# Editing a nanobody against 5-hydroxyisourate hydrolase

A tyrosine near the C-terminus of bacterial 5-hydroxyisourate hydrolase offers a binder both a broad ring and a hydroxyl group. It belongs to the site approached here by a 125-residue nanobody.

Target sequence: MGKLTTHVLDTANGKPGTNIIISLYQRTDSGSTLIKSTTTNHDGRTDEPLLEGQSLTAGKYELVFETAQYFRAIGVEVDEIPFLDDVVIRFGLNNTEQHYHVPLLVSPYSFSTYRGS

Starting nanobody: QVQLVETGGGLVQPGGSLRLSCTASGFTDRDSWDNWVRQAPGKGLEWLSGIVTGVGATYYADSVKGRFTISRDNAKNTLYLQMNSLQPDDTAVYFCAKEYLEAEPDDDPDDLNIWGQGTQVTVSS

The two are predicted to dock like this:
């Protein structure tokens, strides 16, 4: 059964990105449609897959991570207008039986993602 | 179950160097966030450095940038921390920790984050 999952690591402080608001959108010709909004748990993961089973459909997707809000909440000094605000990852799903893992490695000044193996 | 064992701690003079090792036993072919963390006497835990094993990206706390280098030998399943220019305030118990990146929500949470027992580093003249 295919799944879409994520994991947020705070690489500035070496800890999971906890209580980060994540929004998942499906992209269409007319814009983006919100599928789900959730928060990361104490491990920096979501308690449930973002998509699984019948909800995992082929298409174009977008994840929005509210990372500037996170860094402010934990007391990291960021500028009034933060260099990185929300972090947006756009990606595609093709095989609905496959497990897709899209982690976010984030600091106030950089981020990385990759498809987990 | 995976266990982590740190070695390489000891007594070193100020300005000296040490290399810590952390060997994982058991199942280790999953991508992970491998870290070094220390606890100085009377202090809380301080994160020092991390490496993402799949892509090899490394990250450092500002307090150790330029002095400490994290690396990993995948064949030996061993994480390293090369520590140079050591000073007395680097005295601490040093721990390695492993957190798996590709975890499904139904995995046992206790198996996703693994800590070693720690190794003492003392910097004293």
């Amino acid at each position: 059964m295919g799944k879409l999952t994520t994991h947020v690591l705070d690489t500035a402080n070496g800890k999971p990105g906890t209580n980060i608001i994540i929004s998942l959108y499906q992209r269409t010709d007319s814009g983006s449609t919100l599928i789900k909004s959730t928060t990361t748990n104490h491990d920096g993961r979501t308690d449930e897959p973002l998509l699984e089973g019948q909800s995992l459909t082929a298409g174009k997707y977008e994840l929005v991570f509210e990372t500037a809000q996170y860094f402010r909440a934990i007391g990291v000094e960021v500028d009034e207008i933060p260099f990185l605000d929300d972090v947006v990852i756009r990606f595609g799903l093709n095989n609905t039986e496959q497990h897709y893992h899209v982690p976010l490695l984030v600091s106030p000044y950089s981020f990385s993602t990759y498809r987990g193996s | 179950q995976v266990q982590l064992v740190e070695t390489g701690g000891g007594l070193v003079q100020p300005g000296g160097s040490l290399r810590l090792s952390c060997t994982a036993s058991g199942f280790t072919d999953r991508d992970s966030w491998d870290n070094w963390v220390r606890q100085a006497p009377g202090k809380g835990l301080e994160w020092l450095s991390g490496i993402v094993t799949g892509v090899g990206a490394t990250y450092y706390a500002d307090s150790v940038k330029g002095r400490f280098t994290i690396s990993r030998d995948n064949a030996k399943n061993t994480l390293y921390l090369q520590m140079n220019s050591l000073q007395p305030d680097d005295t601490a118990v040093y721990f390695c920790a492993k957190e798996y990146l590709e975890a499904e929500p139904d995995d046992d949470p206790d198996d996703l984050n693994i800590w070693g027992q720690g190794t003492q580093v003392t910097v004293s003249s």

Every effect described rests on a computed assessment of a predicted interface, so neither structures nor outcomes are measured. Residues are numbered sequentially along each chain, without an antibody numbering scheme.

## Mutant 1: Y59R

The binder's Y59, in CDR2, rests against target T11 and L105. Where does Y59R land relative to the starting design?

Below it, in the prediction, and without a reliable docking position. A flexible, charged arginine is probably a poor substitute for a ring beside leucine.

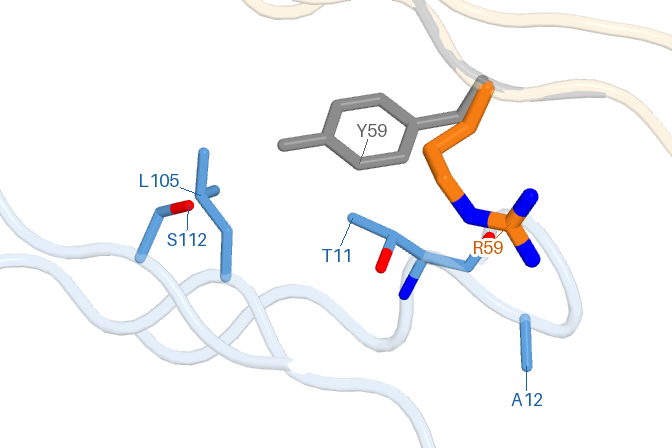
Y59R laid onto the earlier pose, with the old side chain gray, the new one orange, and target T11, A12, L105 and S112 blue. The close-ups each come from a single predicted structure, whose polar contacts are dashed; the discussion ignores those that don't recur across predictions.

## Mutant 2: L101Y

In CDR3, binder L101 touches target Y114 and makes a backbone hydrogen bond with target H101. Is L101Y worse at binding than the running best?

Yes, it is predicted to be worse, and its placement is uncertain. Tyrosine may be too bulky for the space leucine fills.

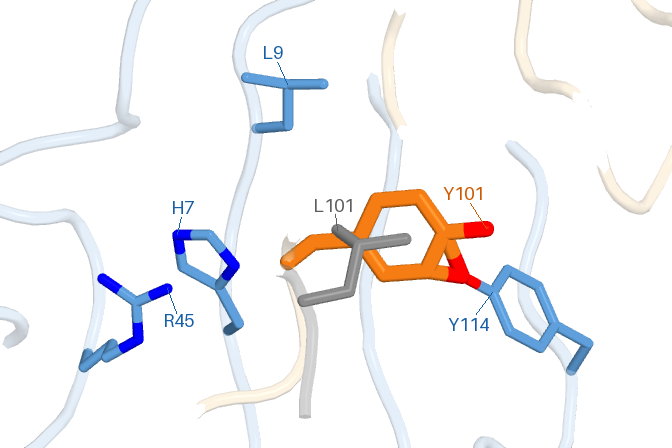
L101Y with target H7, L9, R45 and Y114.

## Mutant 3: V52E and L112F

Binder V52 lies against target L105 and Y114, while binder L112, in CDR3, grazes target R45. Would V52E with L112F be preferred over the running best?

No, the starting design is expected to bind better. The mutant finds no convincing fit. Burying a charge against nonpolar side chains could be costly, but neither edit is tested alone.

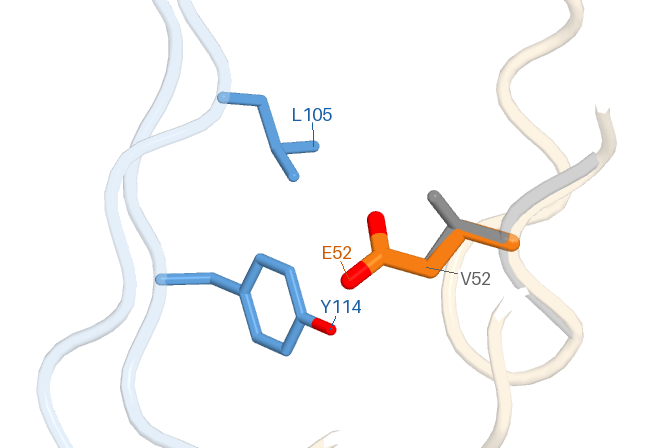
V52E laid onto the earlier pose, beside target L105 and Y114.

## Mutant 4: V52M

What does V52M, at that same CDR2 contact with target L105 and Y114, do to affinity?

Predicted affinity falls, and the complex is poorly defined. Methionine is also nonpolar, so valine's compact shape may matter as well as its chemistry.

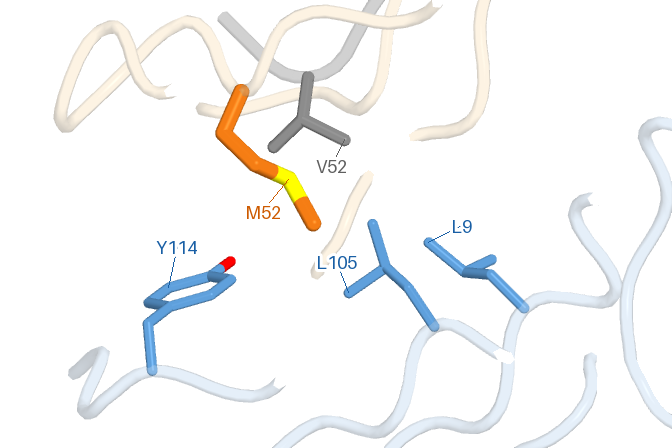
V52M with target L9, L105 and Y114.

## Mutant 5: W33Y

Binder W33, in CDR1, leans on target L9. Does W33Y bring a gain, a loss or no real change in binding?

A predicted loss, with no trustworthy arrangement to inspect. The smaller ring's hydroxyl may be unwelcome beside the target's leucine.

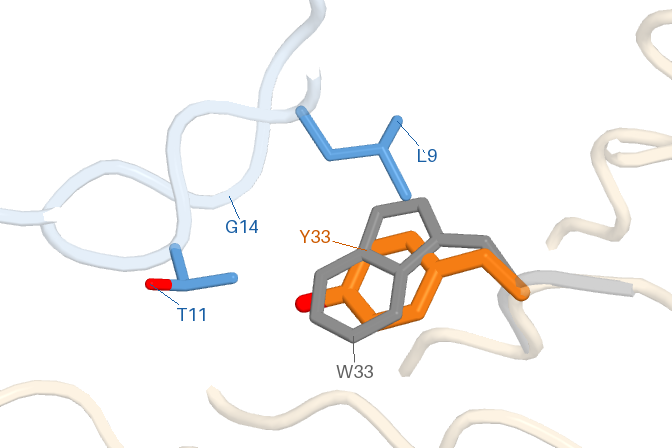
W33Y laid onto the earlier pose, near target L9, T11 and G14.

## Mutant 6: Y100F

Binder Y100, in CDR3, forms a backbone hydrogen bond with target R45. Where does Y100F stand against the running best?

On par, as modelled, so the starting design stays. The backbone bond survives, and the hydroxyl appears dispensable.

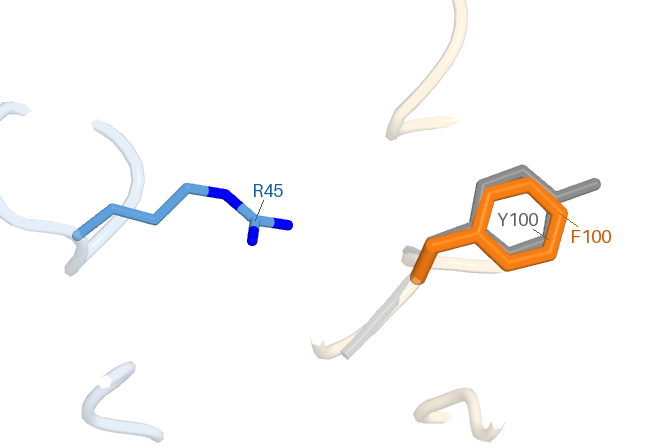
Y100F beside target R45.

## Mutant 7: E102D and N113Y

In CDR3, binder E102 sits against target H101, while binder N113 has no lasting contact. Does E102D with N113Y bind worse than the running best?

No, it is predicted to bind far better, and both edits are carried forward. The shorter D102 only brushes target S117, while Y113 hydrogen-bonds to target D43 and R45. Binder P105 meets target D47, and binder D31 moves its hydrogen bond from target S117 to Y114. Tyrosine's longer reach may help, but the credit belongs to the pair.

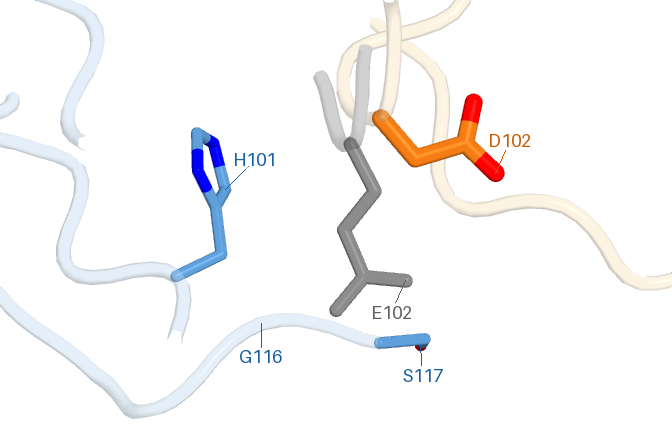
E102D with target H101, G116 and S117.

## Mutant 8: A103P

Binder A103, in CDR3, touches target R45. Would A103P be the better choice for engaging the target?

No, the running best has the stronger predicted binding. Proline keeps that contact, and binder L101 and D102 gain others. However, binder E104 loses a salt bridge to target K3, P105 leaves target D47, and Y113 loses its bond to target R45. Proline's rigid backbone probably reshapes the loop.

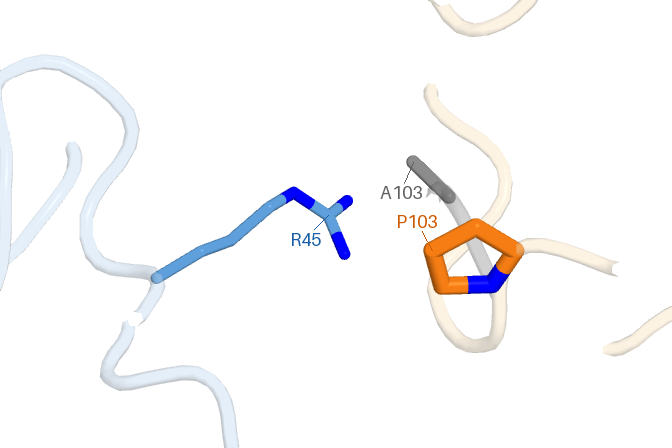
A103P beside target R45.

## Mutant 9: V52M and Y59V

Binder V52 and Y59 together cover target T11, L105 and Y114. How does combining V52M with Y59V affect affinity?

Computed affinity drops sharply, and no dependable placement emerges. V52M is already unfavorable in the starting design, and removing the ring at 59 may further uncover target L105.

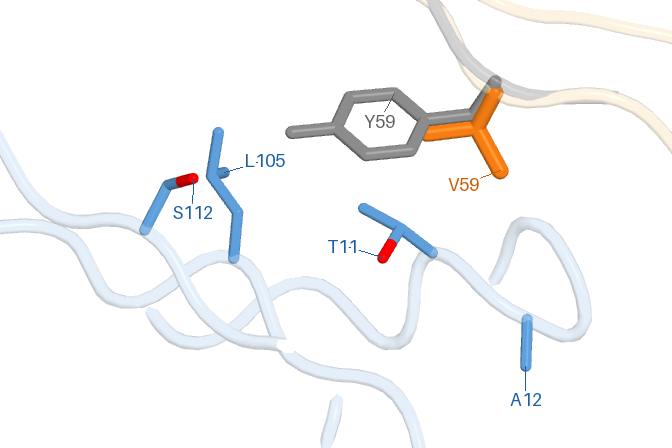
Y59V laid onto the earlier pose, near target T11, A12, L105 and S112.

## Mutant 10: Y100D

Suppose the binder takes Y100D, at its backbone bond to target R45. Gain, loss or no real change?

A large predicted loss. That bond persists and binder D102 settles against target S117, but hydrogen bonds from binder D31 to target Y114 and binder Y113 to target R45 disappear. The ring may support the loop's shape, which another acid in an already acidic CDR3 could disturb.

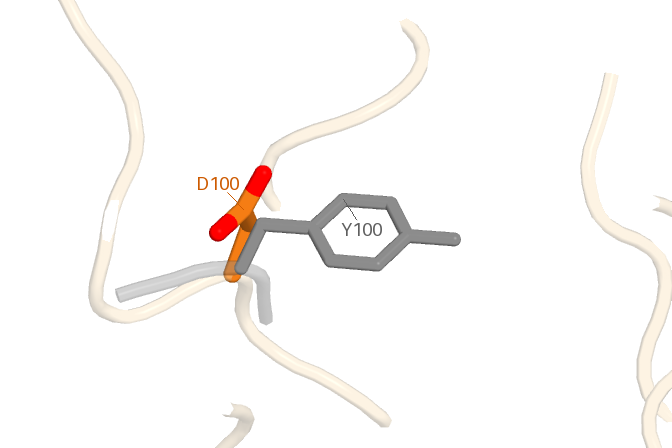
Y100D, with no target residue close enough to be drawn.

## Mutant 11: E99K

Binder E99, in CDR3, forms a salt bridge with target R45. Where does the charge reversal E99K land relative to the running best?

Above it in the prediction, so the edit is kept. Lysine bridges to target D43 instead and lies along target P16, a neighborhood that seems to suit a long, positive side chain. Binder W33 reaches target G14, D102 gains a backbone bond to target R45, and A103 meets target H99. Meanwhile, binder Y113 gives up its hydrogen bonds and P105 leaves target D47.

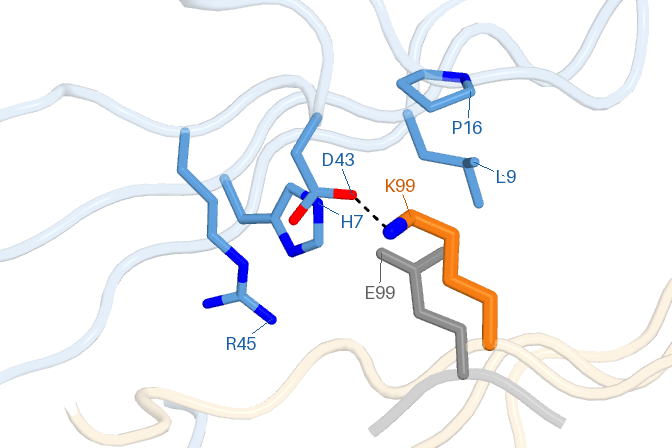
E99K with target H7, L9, P16, D43 and R45.

## Mutant 12: W33F

Binder W33 now covers target L9 and G14. Is W33F worse at binding than the running best?

No, it is predicted to be equivalent, and tryptophan stays. Phenylalanine keeps the same contacts. This hints that the hydroxyl, more than ring size, troubles W33Y, although that edit is made in an earlier design.

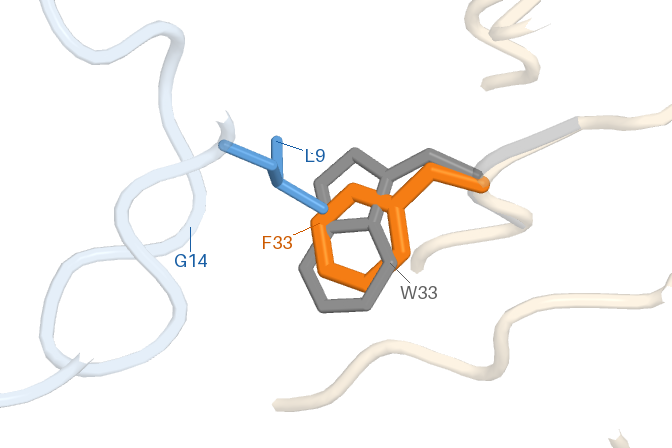
W33F with target L9 and G14.

## Mutant 13: G54L

Binder G54, in CDR2, makes no consistent contact with the target. Would G54L be preferred over the running best?

Yes, it is expected to bind better, and it is carried forward. Leucine nestles against target Y114 and G116, probably covering surface that glycine leaves open.

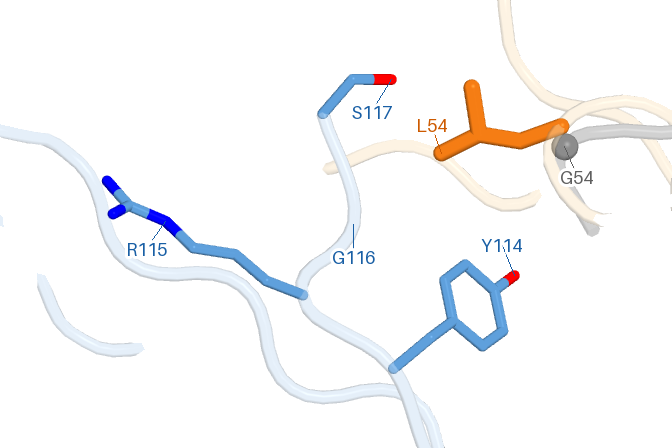
G54L with target Y114, R115, G116 and S117.

## Mutant 14: Y59W and A103R

Binder Y59 rests on target T11 and L105. Binder A103 touches target H99 and H101 and bonds backbone to backbone with target S117. What do Y59W and A103R together do to affinity?

Modelled affinity decreases. Both positions keep their contacts, W59 adds a hydrogen bond to target T11, and R103 adds bonds to the backbone of target H99 and S117. Binder D31 no longer presses on target Y114, but the contacts do not readily explain the decline or single out either edit.

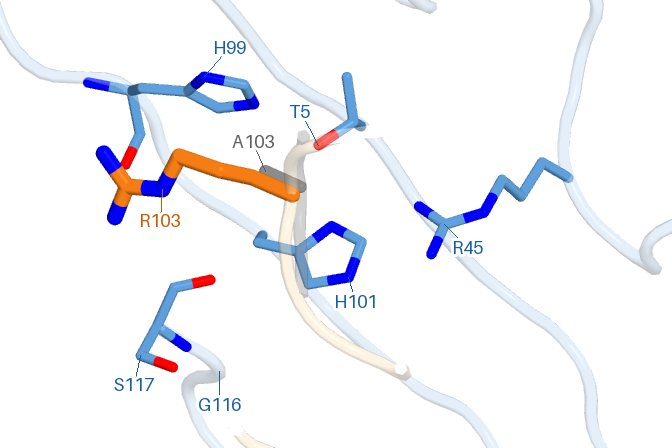
A103R among target T5, R45, H99, H101, G116 and S117.

## Mutant 15: V55E

Binder V55, in CDR2, lies against target Y114. Is V55E a gain, a loss or neither?

A predicted loss. Glutamate still touches the ring, but binder L54 loses contact with target G116. A charge likely fits poorly in this nonpolar cluster.

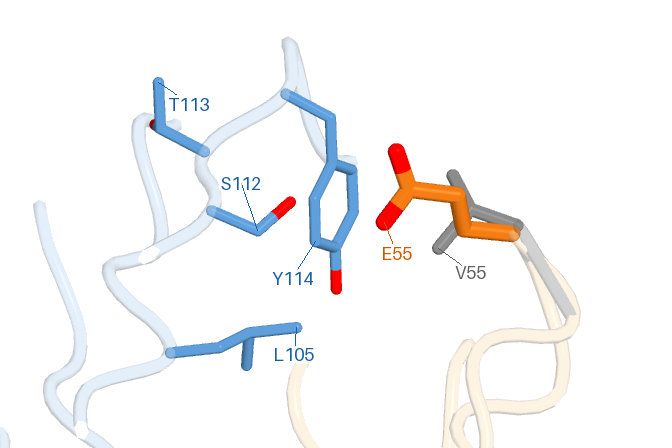
V55E with target L105, S112, T113 and Y114.

## Mutant 16: Y100H and D111M

Binder Y100 has its backbone bond to target R45, while binder D111, also in CDR3, has no stable target partner. Where does Y100H with D111M land?

About level in the prediction, so the running best stands. H100 keeps the bond and M111 gains no contact, consistent with various rings serving at position 100.

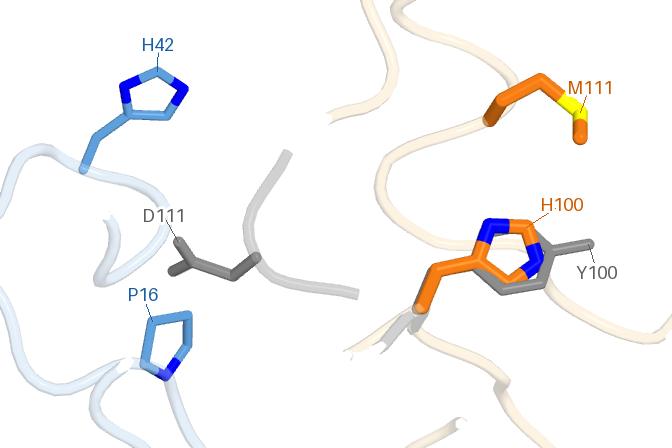
Y100H and D111M with target P16 and H42.

## What does this target want from a binder?

The overall best is mutant 13, which carries G54L, E99K, E102D and N113Y and is predicted to bind far better than the start.

Its sequence: QVQLVETGGGLVQPGGSLRLSCTASGFTDRDSWDNWVRQAPGKGLEWLSGIVTLVGATYYADSVKGRFTISRDNAKNTLYLQMNSLQPDDTAVYFCAKKYLDAEPDDDPDDLYIWGQGTQVTVSS

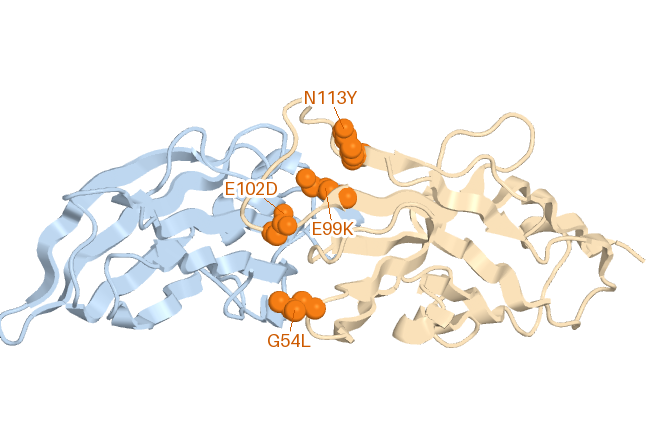
The final complex, with the target pale blue, the binder pale orange and the changed side chains as orange spheres.

The predictions favor a nonpolar CDR2 over target L105 and Y114: valines at binder positions 52 and 55, leucine at 54 and tyrosine at 59. Against target L9 and G14, they favor tryptophan or phenylalanine at 33.

In CDR3, they favor lysine at 99 facing target D43, a ring at 100, leucine at 101 and alanine at 103, with backbone hydrogen bonds tying this stretch to target R45, H101 and S117. Binder D102 and Y113 are favored as a pair, although the tyrosine's hydrogen bonds do not persist in the final design.

They disfavor charge in the CDR2 patch, methionine at 52, tyrosine at 33 or 101, aspartate at 100 and proline at 103.